User: The surface in question is a patch on an SHSP domain-containing protein from Aspergillus. Strands supply most of it, with valine and isoleucine side chains, a serine and a proline, and loops at the edge add a histidine and a lysine. The binder is a nanobody. Here are the two starting sequences.
Target: MHPRFRSFYHSHDSTSFTPPVDIFVTATQTIIHASLPGAQRSDLSVTYDASRSMLRMAGVVHRPGVDEEMYKALLIGERGHHLGVFEREVPISHNVAVEGIQARLVDGVLRVALPKVEGEVQQTDEMEEMEKEGASNELNIDGKEEEREVEDEVEGEYVKVDIQ
Starting nanobody: QVQLVESGGGLVQAGGTLKLSCAASGSSGIIYAMAWYRQAPGKQRELVASIYINGIIDYADSVKGRFTISKDNAENTLYLRMNSLKPEDTAVYYCKADVELRGSYYAYWGQGTQVTVSS

The two are predicted to dock like this:
Amino acid sequence: MHPRFRSFYHSHDSTSFTPPVDIFVTATQTIIHASLPGAQRSDLSVTYDASRSMLRMAGVVHRPGVDEEMYKALLIGERGHHLGVFEREVPISHNVAVEGIQARLVDGVLRVALPKVEGEVQQTDEMEEMEKEGASNELNIDGKEEEREVEDEVEGEYVKVDIQ
Amino acid sequence: QVQLVESGGGLVQAGGTLKLSCAASGSSGIIYAMAWYRQAPGKQRELVASIYINGIIDYADSVKGRFTISKDNAENTLYLRMNSLKPEDTAVYYCKADVELRGSYYAYWGQGTQVTVSS
């Protein structure tokens, strides 16, 4: 194997990348979708920092199913721009019901739901209409809170979120 | 980079009215949300009210019905009209802007304006 291929591999294994995100704000919650094709739950971290009102999504994405032998056969590595270490911080401008935060990794998309504290909505008719639509979407997300993995006490107001 | 300058704070008697302003300047990115936070001595900073670019408005329970948030999009200026003020509203009030720029997300904070409500 020519050493030039090894240098090529290092060039395509970038040390970091920026996954695209969608942010949805409804009357009852913020929902964030991060595009992470090939990510594994064990390599991801979701934390909420209440003192800074920031959601942090971080981790590493490897080439899925690529062992050492297959990696040596890598010829063209266009996916390198979607692999490696990432960190995304998203500001949240509502009071978050921290014990209700949910994270799920489905179809290569990390979905984080940050519910609002009860009673923070209901200022306009437009808000009431949007809340009704948001509540409908939230019902599909909120069903499984009893086993929240927020087991560690918030150290300086950080909250780790278990990824389902 | 976005800069936020608050104004309109001061001393007011209980039951009074005050209007805070926050002028946002800088041509960086899209401001997709703005908010007022407050911090009383010895307490954590807490949300007072927020307004999102899609029209969603949130209020803390403690100010609902007394405070009104609004934004002048032409001037990029956020307002907080505070009616029926109470001594418990005494705090430093901070303006916050949530900005998207080239796929990155930032929170910018103003330096704060003091609101003191005397009994």
């Amino acid at each position: 194997m020519h050493p030039r291929f090894r240098s090529f591999y290092h060039s395509h294994d970038s040390t970091s990348f920026t996954p695209p995100v969608d942010i949805f704000v409804t009357a009852t919650q913020t929902i964030i979708h991060a595009s992470l094709p090939g990510a594994q739950r064990s390599d991801l971290s979701v934390t909420y920092d209440a003192s800074r009102s920031m959601l942090r999504m971080a981790g590493v994405v490897h080439r899925p199913g690529v062992d050492e032998e297959m990696y040596k056969a890598l010829l063209i590595g266009e996916r390198g721009h979607h692999l490696g270490v990432f960190e995304r911080e998203v500001p949240i401008s509502h009071n978050v019901a921290v014990e209700g935060i949910q994270a799920r990794l489905v179809d290569g998309v990390l979905r984080v739901a940050l519910p609002k504290v009860e009673g923070e909505v209901q200022q306009t008719d437009e808000m009431e209409e949007m809340e009704k639509e948001g509540a409908s979407n939230e019902l599909n997300i909120d069903g499984k809170e009893e086993e929240r993995e927020v087991e560690d006490e918030v150290e300086g107001e950080y909250v780790k979120v278990d990824i389902q | 980079q976005v800069q936020l300058v608050e104004s309109g704070g001061g001393l007011v008697q209980a039951g009074g009215t005050l209007k805070l302003s926050c002028a946002a300047s800088g041509s960086s990115g899209i401001i997709y949300a703005m908010a007022w936070y407050r911090q009383a001595p010895g307490k954590q900073r807490e949300l007072v009210a927020s307004i999102y670019i899609n029209g969603i408005i949130d209020y803390a329970d403690s100010v609902k019905g007394r405070f009104t948030i609004s934004k002048d999009n032409a001037e990029n200026t956020l307002y907080l009209r505070m009616n029926s003020l109470k001594p418990e509203d005494t705090a430093v009030y901070y303006c916050k802007a949530d900005v998207e720029l080239r796929g990155s997300y930032y929170a910018y904070w103003g330096q704060g304006t003091q609101v003191t409500v005397s009994s």
How does the nanobody sit on that patch?

Advisor: Residues are numbered sequentially along each chain shown, so the nanobody numbers follow no antibody scheme. In the model, CDR2 and CDR3 do most of the work. From CDR2, the binder's Ser50 and Tyr52 both touch target Ser93 and hydrogen-bond to its backbone, Asn54 does the same to the backbone of target Val25, Ile56 covers target Val25 and Thr26, and Asp58 forms a salt bridge with target Lys116. From CDR3, Lys96 and Asp98 hydrogen-bond to target Ser93, while Tyr105 lies across target Val21, Ile23, Arg88 and Val90. Every structure here, and every gain, loss or lack of change, is a computed estimate, not a measurement.

User: Round 1 is p.Lys96Arg, in CDR3. How does it compare with the starting design, the current lead?

Advisor: It is predicted to impair binding, so Lys96 stays. Lysine hydrogen-bonds to target Ser93, and the model gives no dependable placement for the arginine. Both side chains are positively charged, so charge alone cannot account for the loss; arginine's bulkier head group may suit the spot less well.

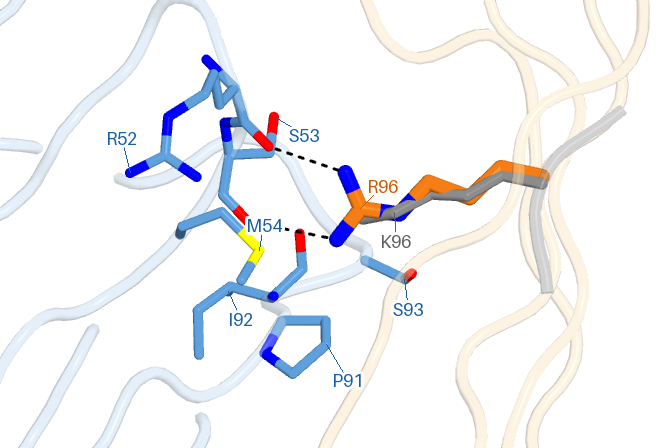
p.Lys96Arg, with the old side chain in gray, the new one in orange and target residues, including Pro91, Ile92 and Ser93, in blue. Only one of the repeated predictions is pictured each time, with dashes for its possible hydrogen bonds; a bond that most other predictions lack is treated as absent in the text.

User: Round 2 moves to CDR2 with p.Ser50Gln. What happens?

Advisor: This mutation is predicted to impair binding severely, and the current lead is unchanged. Ser50 is a small side chain that touches target Ser93 and hydrogen-bonds to its backbone. Glutamine is also polar, but it is longer, and the model cannot place it with confidence. The likely problem is size.

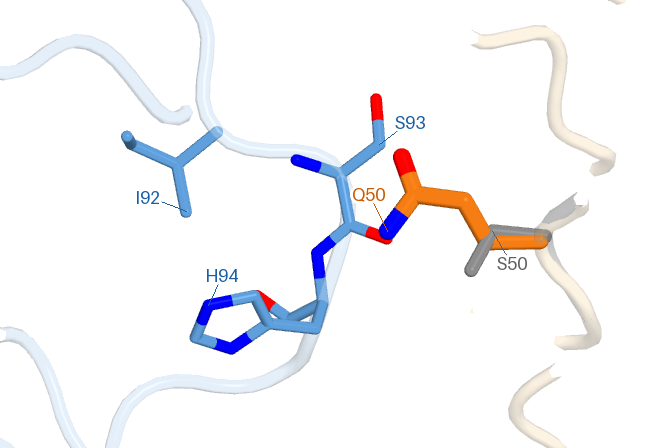
p.Ser50Gln laid onto the earlier design's pose, with target Ile92, Ser93 and His94.

User: In round 3, also in CDR2, the mutation is p.Tyr52Asp. And the result?

Advisor: Binding is predicted to be impaired, and Tyr52 is kept. That tyrosine rests against target Val25 and Ser93 and hydrogen-bonds to the backbone of Ser93. The aspartate's own contacts are uncertain, but it is small and negatively charged, so it probably cannot replace the aromatic surface that covers Val25.

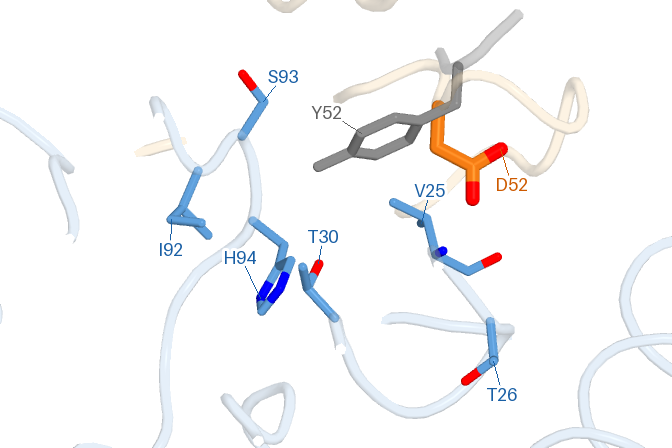
p.Tyr52Asp laid onto the earlier design's pose, with target Val25, Ser93 and neighbouring residues.

User: Round 4 returns to that position with two CDR2 mutations together, p.Tyr52Arg and p.Ile57Leu. How does the pair do?

Advisor: Together they are predicted to impair binding by a wide margin, so neither is carried forward. Before the change, Tyr52 makes the contacts just described, while Ile57 only grazes target Gln123. The model is unsure where either new side chain goes. Swapping an aromatic ring for a charged chain beside Val25 is a plausible cause, though the pair does not show how much each mutation contributes.

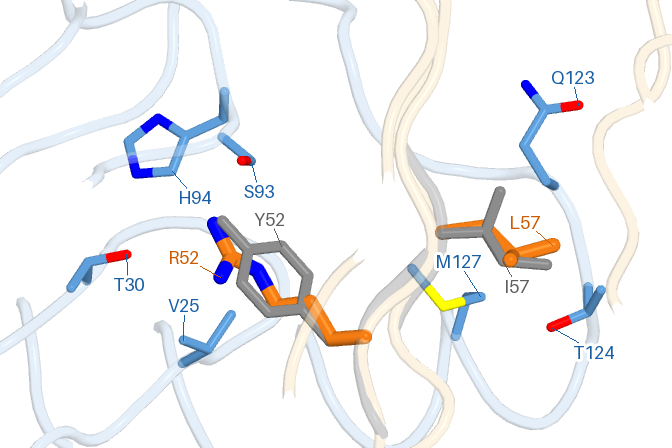
p.Tyr52Arg and p.Ile57Leu laid onto the earlier design's pose, with target Val25, Ser93, Gln123 and others nearby.

User: Next, round 5 has p.Ile56Tyr, again in CDR2. What do the predictions say?

Advisor: They say it impairs binding severely, and Ile56 remains. The isoleucine covers target Val25 and Thr26, a compact hydrophobic contact. Tyrosine has hydrophobic surface too, but it is larger and carries a hydroxyl. No reliable position emerges for it, which suggests that there is little room for the extra bulk.

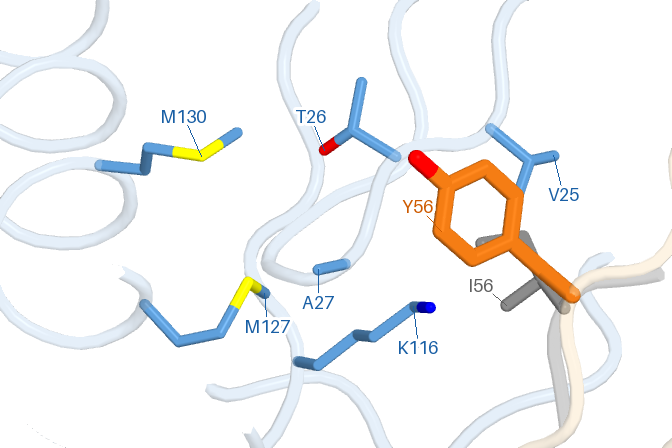
p.Ile56Tyr, with target Val25, Thr26, Ala27 and other nearby residues.

User: Round 6 goes to CDR3 with p.Tyr105Arg. What is its effect?

Advisor: The mutation is predicted to impair binding heavily, and the current lead stands. Tyr105 spreads its ring over target Val21, Ile23, Arg88 and Val90. Arginine would bring a positive charge to a largely hydrophobic site that already holds the target's own positively charged Arg88. That mismatch probably explains the loss, although the model does not fix the new side chain's position.

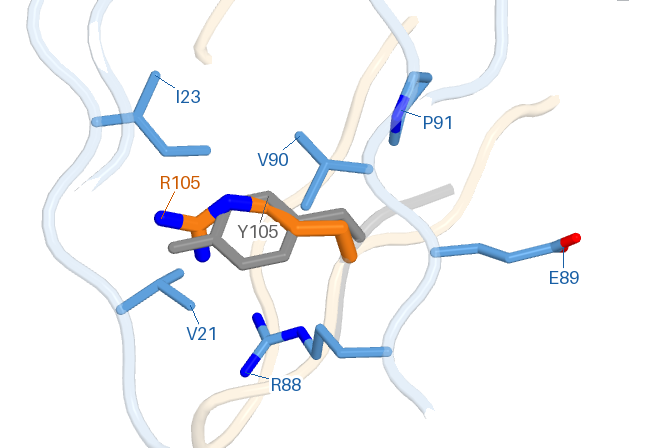
p.Tyr105Arg, with target Val21, Ile23, Arg88, Val90 and their neighbours.

User: Round 7 pairs p.Tyr52Leu with p.Tyr59Ser, both in CDR2. Where does that leave us?

Advisor: With the same current lead, because the pair is predicted to impair binding severely. Tyr52 has its contacts with target Val25 and Ser93, whereas Tyr59 makes only slight contact with target Glu120 and Gln123. Leucine is hydrophobic but cannot make a side-chain hydrogen bond, so losing the one to the Ser93 backbone may matter. Neither replacement is placed reliably, and the two effects cannot be separated.

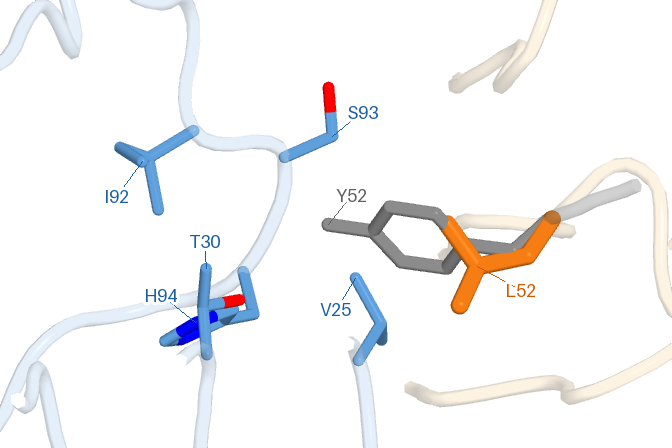
p.Tyr52Leu laid onto the earlier design's pose, with target Val25, Ser93, His94 and others nearby.

User: In round 8, position 50 comes up again, this time as p.Ser50Tyr. How does it fare?

Advisor: Tyrosine here is predicted to impair binding by a large margin, so Ser50 is retained. As with glutamine, a side chain bigger than serine takes over a spot close against target Ser93, and the model finds no trustworthy arrangement. Two quite different large residues fail in the predictions, which fits the idea that this position needs something small.

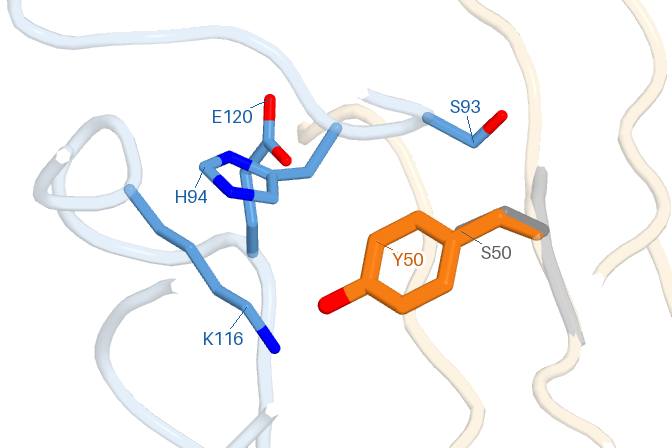
p.Ser50Tyr laid onto the earlier design's pose, with target Ser93, His94, Lys116 and Glu120.

User: Round 9 changes two neighbours in CDR3, p.Tyr106Phe and p.Ala107Tyr. What comes of it?

Advisor: The combination is predicted to impair binding severely, and both original residues stay. Tyr106 has only marginal contact with target Pro91, while Ala107 sits directly against that proline. Phenylalanine is close to tyrosine in size, but tyrosine is far larger than alanine, so crowding at 107 is the likelier cause. No variant tests the two apart, and the new contacts are not resolved.

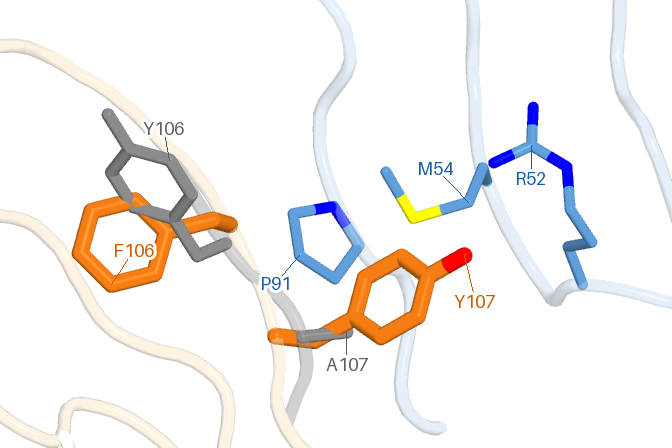
p.Tyr106Phe and p.Ala107Tyr laid onto the earlier design's pose, with target Arg52, Met54 and Pro91.

User: Round 10 is p.Tyr105Trp in CDR3. What is predicted?

Advisor: It is predicted to impair binding, though less severely than arginine at the same position. The current lead does not change. Tryptophan keeps an aromatic surface for target Val21, Ile23 and Val90, but it is larger than tyrosine. Its pose is uncertain, and the extra size may be what the site tolerates poorly.

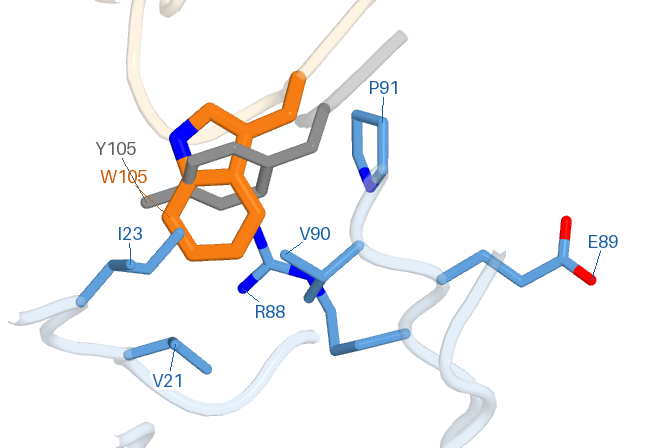
p.Tyr105Trp, with target Val21, Ile23, Arg88, Val90 and their neighbours.

User: And round 11, p.Lys96Tyr?

Advisor: This one is predicted to impair binding severely, a larger loss than with arginine, and Lys96 is kept. The starting lysine hydrogen-bonds to target Ser93. Tyrosine is a bulky aromatic without lysine's positive charge, and it gets no settled position in the model. Losing both the charge and the slim, flexible chain is a reasonable explanation.

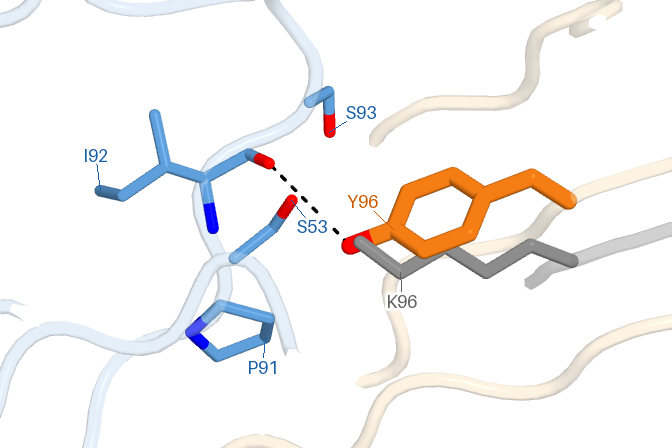
p.Lys96Tyr, with target Ser53, Pro91, Ile92 and Ser93.

User: Round 12 tests p.Glu100Tyr, further along CDR3. How does it rank?

Advisor: It is predicted to improve binding and becomes the current lead, so Tyr100 is carried forward. Neither the old glutamate nor the new tyrosine holds a steady contact with the target. Instead the whole pose shifts: the binder's Tyr32 now rests against target Ile23, and Tyr105 gains a hydrogen bond to the backbone of target Val21. Any benefit therefore looks indirect, and the contacts do not show how position 100 brings it about.

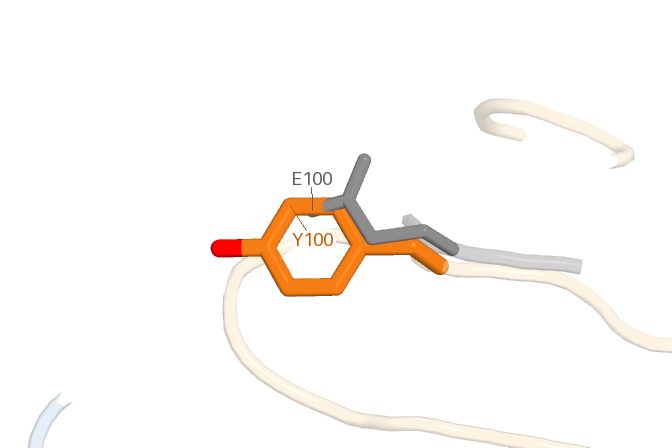
p.Glu100Tyr, where no target residue is close enough to be drawn.

User: Round 13 starts from that design and makes p.Tyr105Phe. What changes?

Advisor: Binding is predicted to improve again, and Phe105 joins Tyr100 in the current lead. The mutation removes tyrosine's hydroxyl, and with it the hydrogen bond to the Val21 backbone. The ring still covers target Val21, Ile23, Arg88 and Val90, and now reaches Pro91 as well. Elsewhere, Tyr32 loses its contact with Ile23, and Leu47 loses one with Ser93. A plain hydrophobic ring seems to suit this site better than one carrying a polar group.

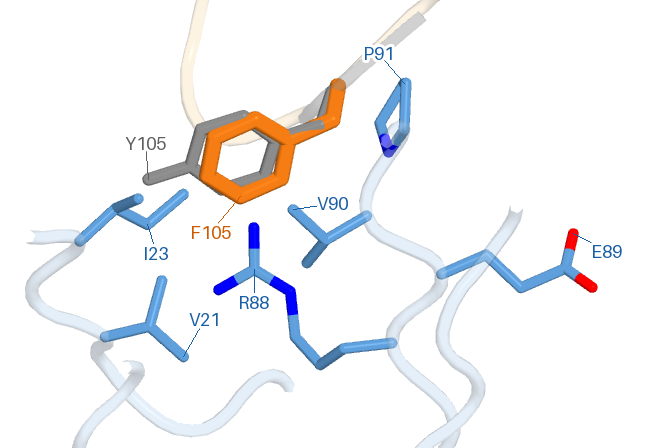
p.Tyr105Phe, with the old binder laid onto the new pose and target Val21, Ile23, Arg88, Val90 and Pro91 among the residues drawn.

User: In round 14 the mutation is p.Asn54Ile, in CDR2. What is the verdict?

Advisor: The isoleucine is predicted to impair binding, so the current lead keeps Asn54. Asparagine hydrogen-bonds to the backbone of target Val25. Isoleucine lies against Val25 instead, and the pose shifts. The added hydrophobic contact apparently does not make up for the missing hydrogen bond.

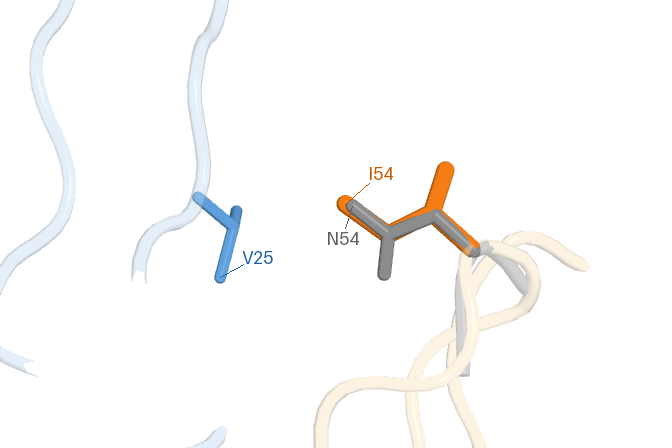
p.Asn54Ile, with the old binder laid onto the new pose and target Val25.

User: Round 15 combines p.Tyr32Phe in CDR1 with p.Gly103Ser in CDR3. What does the pair do?

Advisor: The two are predicted to improve binding, and both enter the current lead. Tyr32 previously skimmed target Val90 and Pro91; Phe32 now rests firmly against Pro91. At 103, the hydrogen bond to target Arg88 comes from the binder's backbone, and it survives the change from glycine to serine. Ala107 gives up its contact with Pro91. The new hydrophobic contact from Phe32 may help, but the rounds do not isolate either mutation.

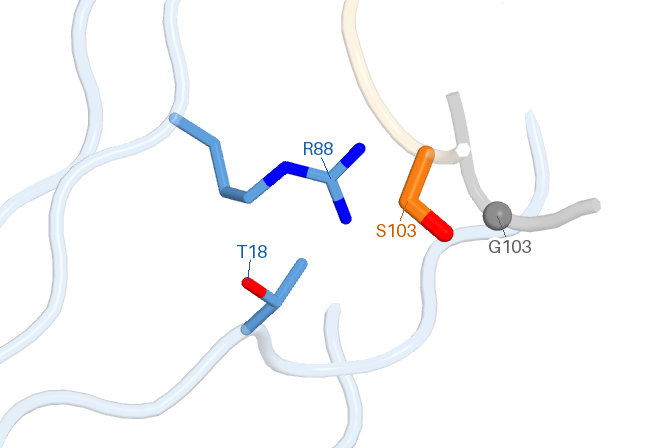
p.Gly103Ser, with target Thr18 and Arg88.

User: That is the last round. Which design finishes as the overall best?

Advisor: The round 15 design does, carrying p.Tyr32Phe, p.Glu100Tyr, p.Gly103Ser and p.Tyr105Phe. It is predicted to improve binding greatly over the starting nanobody, and its modelled interface is a confident one. Whether it really binds remains unknown.
Final nanobody: QVQLVESGGGLVQAGGTLKLSCAASGSSGIIFAMAWYRQAPGKQRELVASIYINGIIDYADSVKGRFTISKDNAENTLYLRMNSLKPEDTAVYYCKADVYLRSSFYAYWGQGTQVTVSS

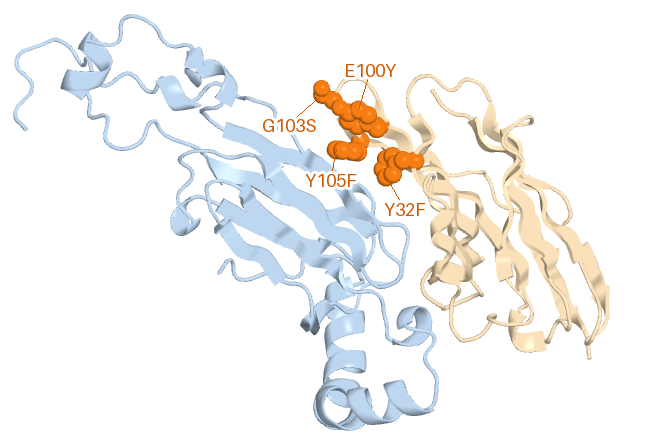
The whole final complex, with the target in pale blue, the binder in pale orange and the side chains that differ from the start as orange spheres.

User: So what does this target want from a binder?

Advisor: Above all, the predictions favor a flat hydrophobic aromatic at binder position 105, over target Val21, Ile23, Val90 and Pro91. Phenylalanine is preferred to tyrosine, tryptophan looks too large, and arginine does much worse.

Around target Ser93, they favor a small polar residue at 50, where serine beats both glutamine and tyrosine, and lysine at 96, where neither arginine nor tyrosine is an adequate substitute. Tyrosine at 52 offers both a ring for Val25 and a hydrogen bond to the Ser93 backbone. Aspartate alone is worse there; arginine and leucine also fail, but each was tested alongside a second mutation.

Near Val25, the better choices are asparagine at 54, for its hydrogen bond to the backbone, and the compact isoleucine at 56. More hydrophobic surface at 54, or more bulk at 56, is predicted to cost binding.

Some advice is less certain. Tyrosine at 100 helps without touching the target, so a residue outside the contact surface can still matter. Phenylalanine at 32 and serine at 103 are favored only as a pair, and the warning against a large residue at 107 comes from a double mutation. Asp58, with its salt bridge to target Lys116, and Asp98, which hydrogen-bonds to target Ser93, look worth keeping, but no round tests them.